Fitting a nanobody to an HPt domain

How can a few protein loops cover a helical surface that mixes greasy side chains with polar and charged ones? The site on this HPt domain-containing protein from Sphingobacterium poses that problem, with methionines, leucines and tyrosines lying alongside glutamate and arginine. All structures and binding effects described here are computed, and none has been measured.

Target sequence: MSKFKIINPEVLKSSMMNNMEMVKQLINLYLTQGKVDFETLQSAVEARDLQEVASKSHHIKPTMEYIGATDLRILFQELEQKAKKNEPSDVIEETFSRLKKDFDTAMIELEAYSTSLVDA

Starting nanobody: QVQLQESGGGLVQAGGSLRLSCAVSGIDFDDYIYYWYRQAPGKQRELVAIIAPYDLTFYADSAKGRFTISRDNTKNTVYLQMDNLKPEDTAVYYCNAKRPGLEYWGQGTQVTVSS

Numbering runs sequentially along each chain rather than by an antibody scheme. Initially the binder's CDR1 loop makes backbone hydrogen bonds to target Tyr66, CDR2 lies against the helix spanning target Met22 to Gly34, and CDR3 pairs with target Glu65. Every substitution is in the binder, and each variant is built from and compared with the incumbent, the best design so far.

1. What happens with tyrosine in place of Ile33 in CDR1 and leucine in place of Lys98 in CDR3? Computed binding goes down sharply. Position 33 keeps its contacts with target Tyr66, and Leu98 adds a backbone hydrogen bond there. However, binder Tyr32 loses its own bond to that residue, and binder Phe58 leaves target Asn19. The substitutions' separate effects are unknown.

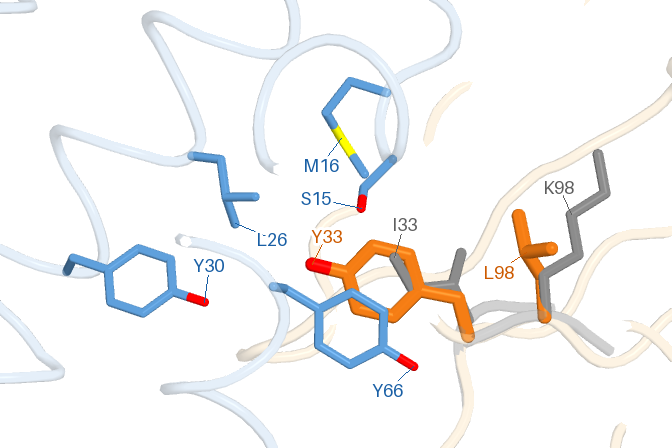
Tyrosine at 33 and leucine at 98 near target Met16 and Tyr66, with old side chains gray, new ones orange and target residues blue. Throughout, dashed lines are the polar contacts of just the one model drawn; only those that persist from model to model count as bonds in the text.

2. How does tryptophan in place of Ile33 fare alone? It scores far below the incumbent. The larger ring retains target Tyr66 and reaches Ser15, Met16 and Leu26, but binder Tyr35 and Ala52 lose their packing against target Met17 and Met16, respectively. Its bulk may displace its neighbors.

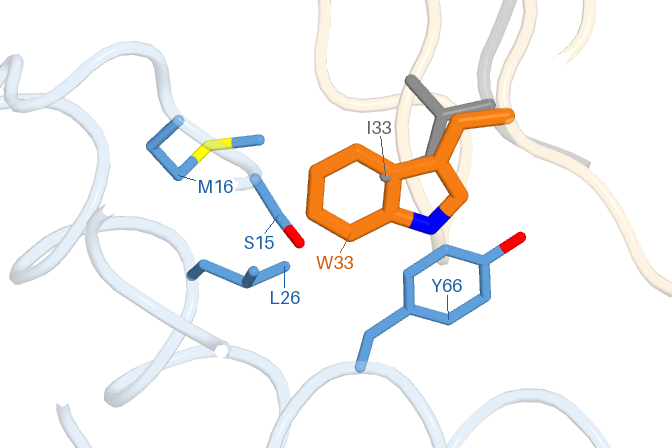
Tryptophan at 33 with target Ser15, Met16, Leu26 and Tyr66.

3. What about leucine in place of Tyr54 and valine in place of Leu56, both in CDR2? Predicted affinity is much lower, and no reliable complex emerges. Tyr54 covers target Leu29, Tyr30, Gln33 and Gly34, while Leu56 covers Met22, Gln25, Leu26 and Leu29. Smaller side chains may leave this helix poorly covered.

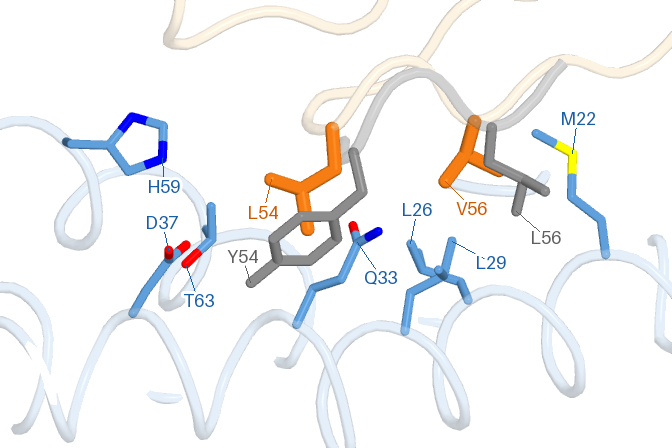
Leucine at 54 and valine at 56, overlaid on the incumbent's pose near target Leu26 and Leu29.

4. What follows from valine in place of Ile50, asparagine in place of Tyr54, tyrosine in place of Phe58 and glycine in place of Pro100? The combination is computed to be strongly unfavorable, with an uncertain binding position. It disturbs packing on target Met22, Tyr30 and Tyr66 at once, so no single cause stands out.

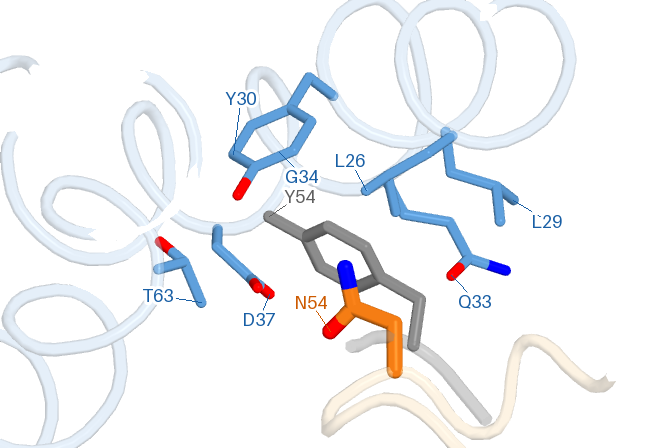
Asparagine at 54, overlaid on the incumbent's pose near target Leu29 and Tyr30.

5. How does the design respond to tyrosine in place of Asp31, tryptophan in place of Ile33, serine in place of Tyr54 and valine in place of Lys98? Computed binding drops steeply, and the model cannot place the binder reliably. Trp33 is already unfavorable alone, and serine offers little of the surface that Tyr54 lays against the target helix.

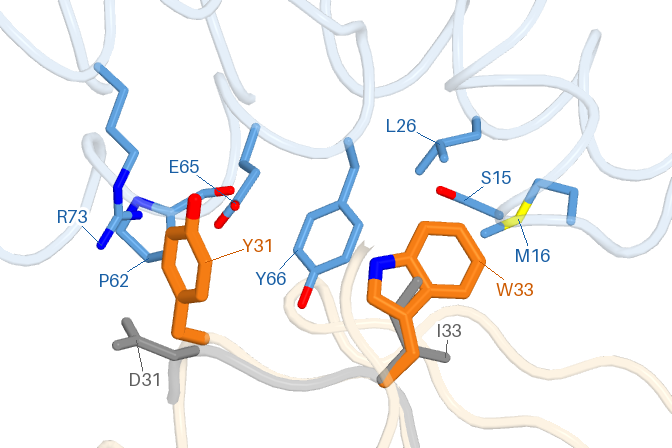
Tryptophan at 33 and tyrosine at 31, overlaid on the incumbent's pose near target Glu65 and Tyr66.

6. What does asparagine in place of Asp31 do? Predicted affinity is lower. The backbone hydrogen bond to target Tyr66 survives and packing on Pro62 appears, so the contacts do not explain the decline. Losing a negative charge near target Arg73 may be responsible.

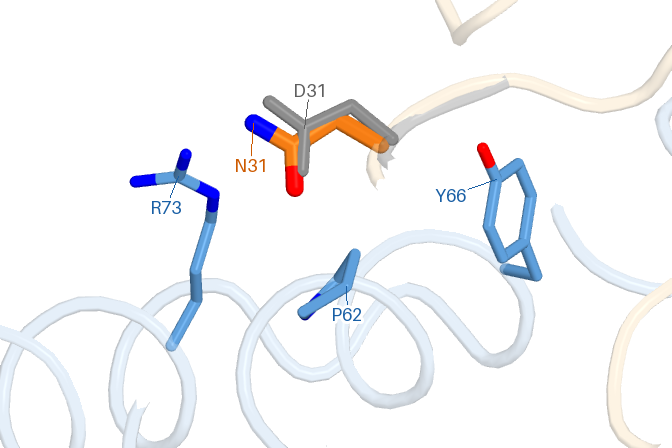
Asparagine at 31 with target Pro62, Tyr66 and Arg73.

7. And tyrosine in place of Asp31 with lysine in place of Tyr54? This variant scores far below the incumbent and yields no dependable arrangement. It removes the same negative charge and puts a flexible, charged chain where a ring meets target Leu29 and Tyr30. Either could be costly.

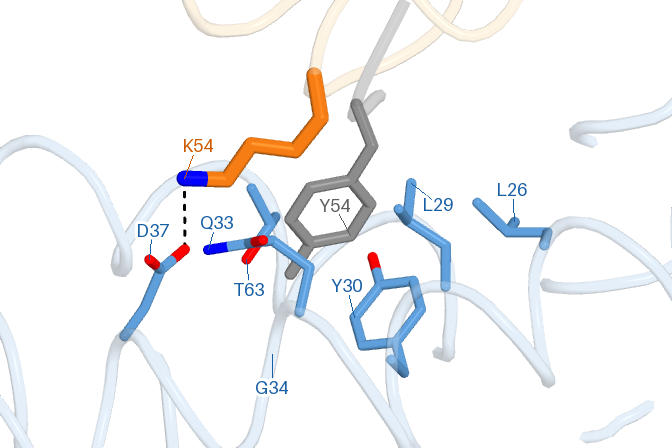
Lysine at 54 with target Leu29, Tyr30 and Gln33.

8. What comes of methionine in place of Phe58 in CDR2 and glycine in place of Pro100 in CDR3? Computed binding goes down a long way. Met58 keeps target Met22 but loses Asn19, and Gly100 only grazes target Glu65, where proline rests on both Glu65 and Tyr66. Binder Arg99 also loses its salt bridge to Glu65, and binder Ile33 its backbone bond to Tyr66. Glycine may loosen the loop, though it is not tested alone.

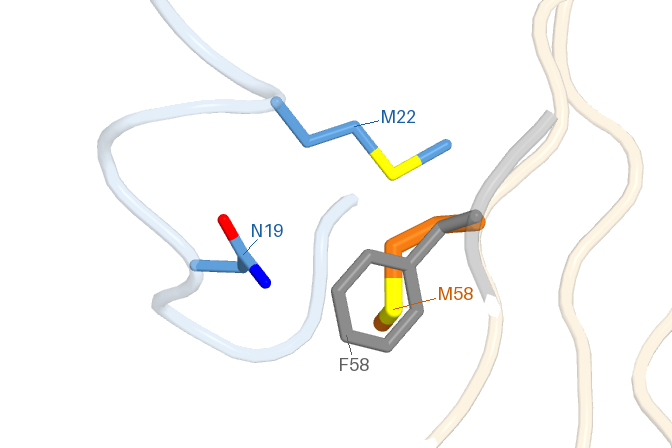
Methionine at 58 with target Asn19 and Met22.

9. How about tyrosine in place of Asp28, leucine in place of Asp31, serine in place of Tyr32 and leucine in place of Tyr54? Predicted affinity is far lower, with no trustworthy complex. Asp28 hardly meets the target, but positions 31 and 32 bond through backbone to target Tyr66. Reshaping CDR1 while removing the ring at 54 may weaken both regions.

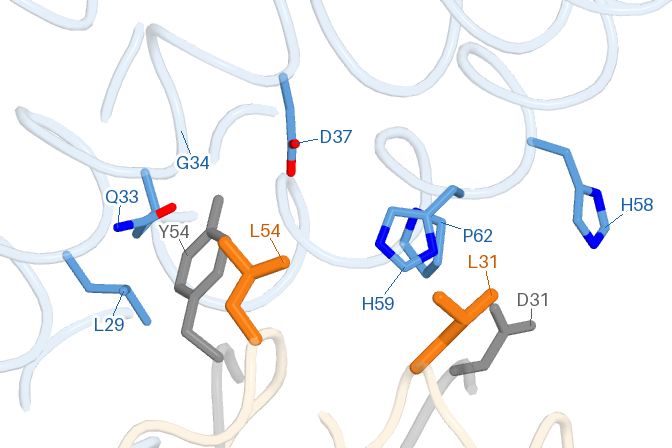
Leucines at 54 and 31 with target Leu29, Gln33 and Pro62.

10. What results from threonine in place of Asp28, valine in place of Ile33, leucine in place of Tyr54 and asparagine in place of Phe58? The set is computed to be highly unfavorable, and its placement is unresolved. Less nonpolar surface remains to cover target Tyr66, Tyr30 and Met22, which may explain the loss.

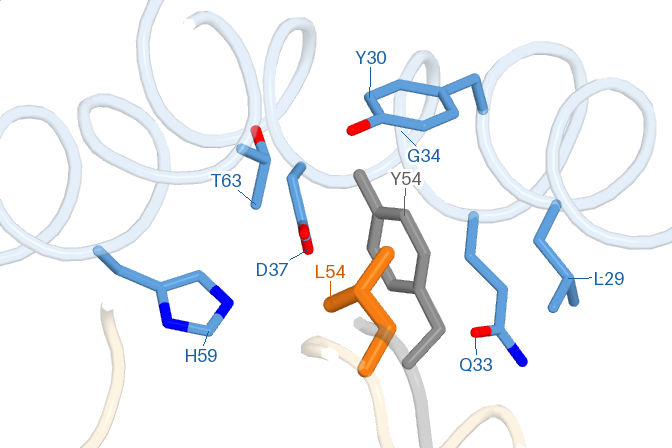
Leucine at 54, overlaid on the incumbent's pose near target Leu29 and Tyr30.

11. What happens with glutamate in place of Asp31 and histidine in place of Phe58? Computed binding goes up, and this variant becomes the incumbent. Glu31 keeps the backbone bond to target Tyr66, packs against Pro62 and forms salt bridges with Lys61 and Arg73. Binder His58 retains target Met22 but loses Asn19. Glutamate's longer reach is a plausible cause, although the substitutions are not separated.

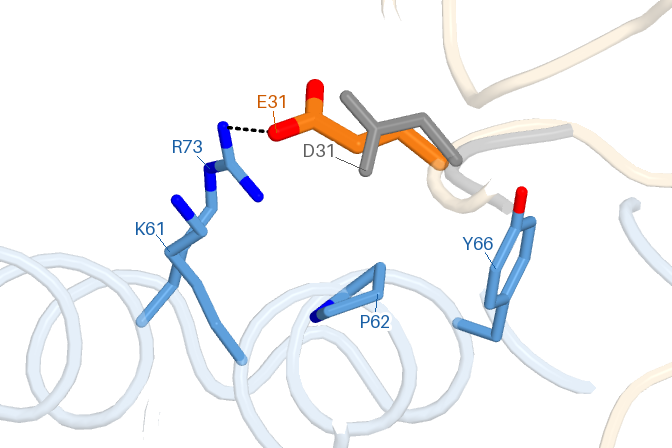
Glutamate at 31 with target Lys61, Pro62, Tyr66 and Arg73.

12. How do tryptophan in place of Tyr32 and lysine in place of Leu56 fare? They score below the incumbent. Lys56 preserves leucine's packing and adds a hydrogen bond to target Gln25, but Trp32 loses the backbone bond to target Tyr66, and binder Ile50 leaves target Met22. Those losses, or a charge beside the target's leucines, may outweigh the new bond.

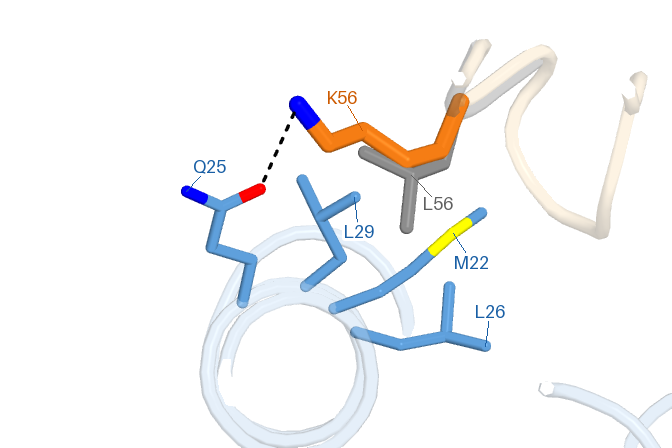
Lysine at 56 with target Gln25, Leu26 and Leu29.

13. What does leucine in place of Pro53 do in CDR2? Predicted affinity is higher, and the substitution is kept. In the incumbent, proline packs only on target Tyr66, whereas leucine reaches Tyr30 too, probably filling nonpolar space between the rings. Binder Lys98 also gains a backbone hydrogen bond to Tyr66, though binder Glu31 now approaches the like charge of target Glu65.

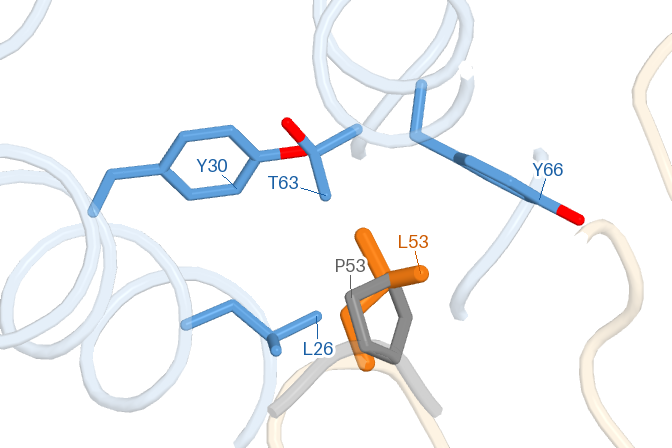
Leucine at 53 with target Tyr30 and Tyr66.

14. What about asparagine in place of Tyr54 and tryptophan in place of Leu56? Computed binding falls heavily, leaving no credible arrangement. Asparagine probably cannot cover target Leu29 and Tyr30 as the ring does, and tryptophan may crowd target Gln25 and Leu26.

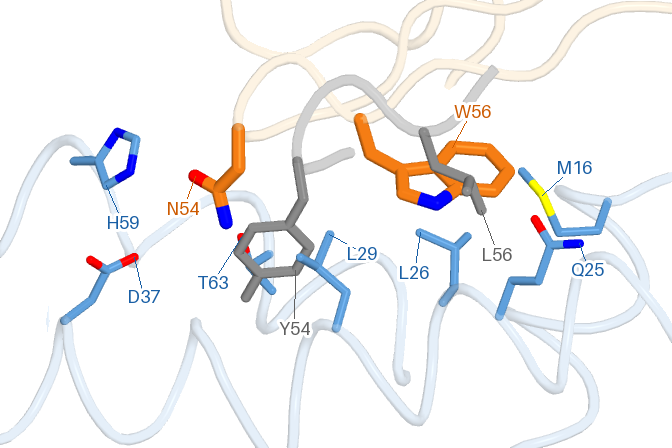
Tryptophan at 56 and asparagine at 54 with target Gln25, Leu26 and Leu29.

15. How do leucine in place of Ile50 and tryptophan in place of Tyr54 compare? Predicted affinity is essentially unchanged, so the incumbent stays. Leu50 still meets target Met22. Trp54 keeps tyrosine's contacts, adds target Leu26 and Thr63, and hydrogen-bonds to Asp37, while binder Ala52 loses target Met16. Another aromatic ring seems acceptable at 54.

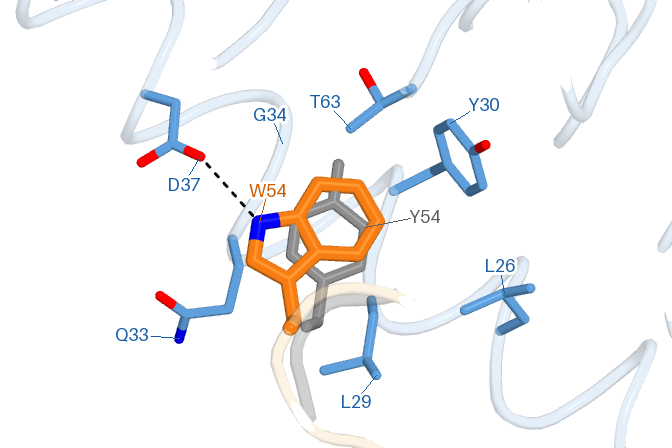
Tryptophan at 54 with target Leu29, Tyr30, Asp37 and Thr63.

16. What follows from asparagine in place of Asp28, glutamine in place of Ile33, phenylalanine in place of Tyr35 and lysine in place of Arg99? The combination is computed to be favorable and becomes the incumbent. Binder Gln33 gives up target Met16 but packs on Tyr66 and restores a backbone bond to it. Lys99 keeps the salt bridge to target Glu65 and adds packing on Tyr66. Phe35 holds target Met17 while losing the hydrogen bond to Ser15, and Asn28 makes no lasting contact. Closer engagement of Tyr66 may help, but no substitution can take individual credit.

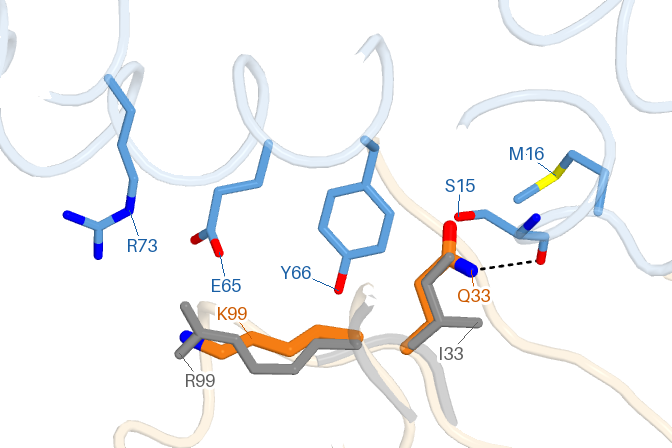
Glutamine at 33 and lysine at 99 with target Glu65, Tyr66 and Arg73.

17. What comes of threonine in place of Ile50 and isoleucine in place of Leu53? The variant scores about level with the incumbent, which remains. Thr50 still touches target Met22, Ile53 trades target Thr63 for Leu26 while keeping Tyr30 and Tyr66, and binder His58 gains a hydrogen bond to target Asn19. Similar packing may explain the similar result.

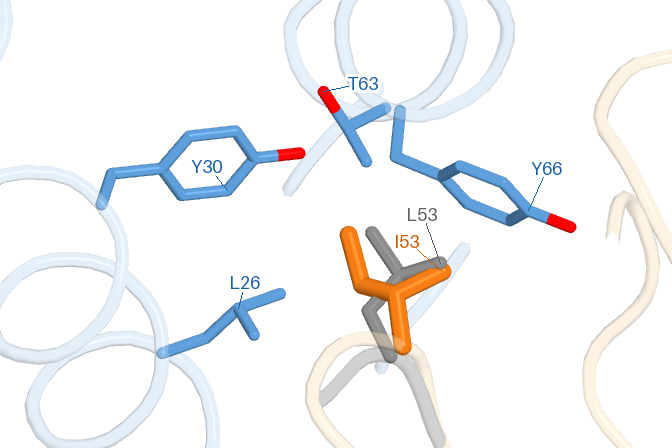
Isoleucine at 53 with target Leu26, Tyr30, Thr63 and Tyr66.

The best design is variant 16, which also carries the substitutions from variants 11 and 13. Its predicted affinity is far higher than the starting nanobody's, and its interface is modelled with confidence.

Final nanobody: QVQLQESGGGLVQAGGSLRLSCAVSGINFDEYQYFWYRQAPGKQRELVAIIALYDLTHYADSAKGRFTISRDNTKNTVYLQMDNLKPEDTAVYYCNAKKPGLEYWGQGTQVTVSS

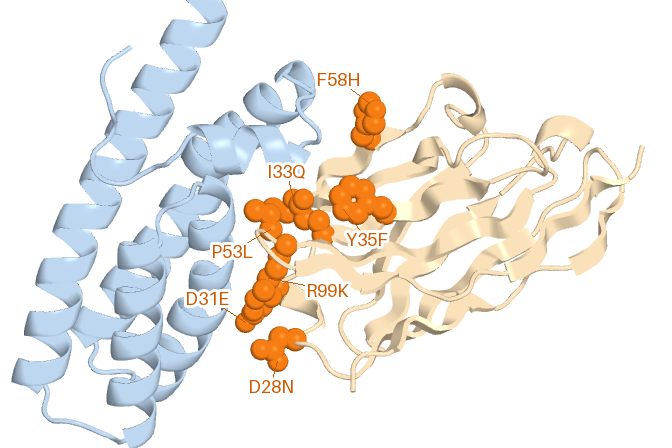
The final complex, with the target pale blue, the binder pale orange and side chains that differ from the start as orange spheres.

The predictions favor a binder that surrounds target Tyr66, with backbone hydrogen bonds from positions 31, 33 and 98 and packing from 33, 53, 99 and 100. They favor leucine or isoleucine at 53 to reach target Tyr30, an aromatic ring at 54 and leucine at 56 along the neighboring helix. Glutamate at 31 complements target Arg73, and a positive side chain at 99 pairs with target Glu65. Binder Phe35, Ala52, Ile50 and His58 cover the target's methionines, with some latitude at 50.

The predictions disfavor tryptophan at 33 and asparagine at 31, each tested alone. Large rings at 33, glycine at 100 and nonaromatic residues at 54 appear only in poorly scoring variants, though the last two always come with other substitutions. An added contact is no assurance of higher computed affinity, especially when neighboring contacts are lost.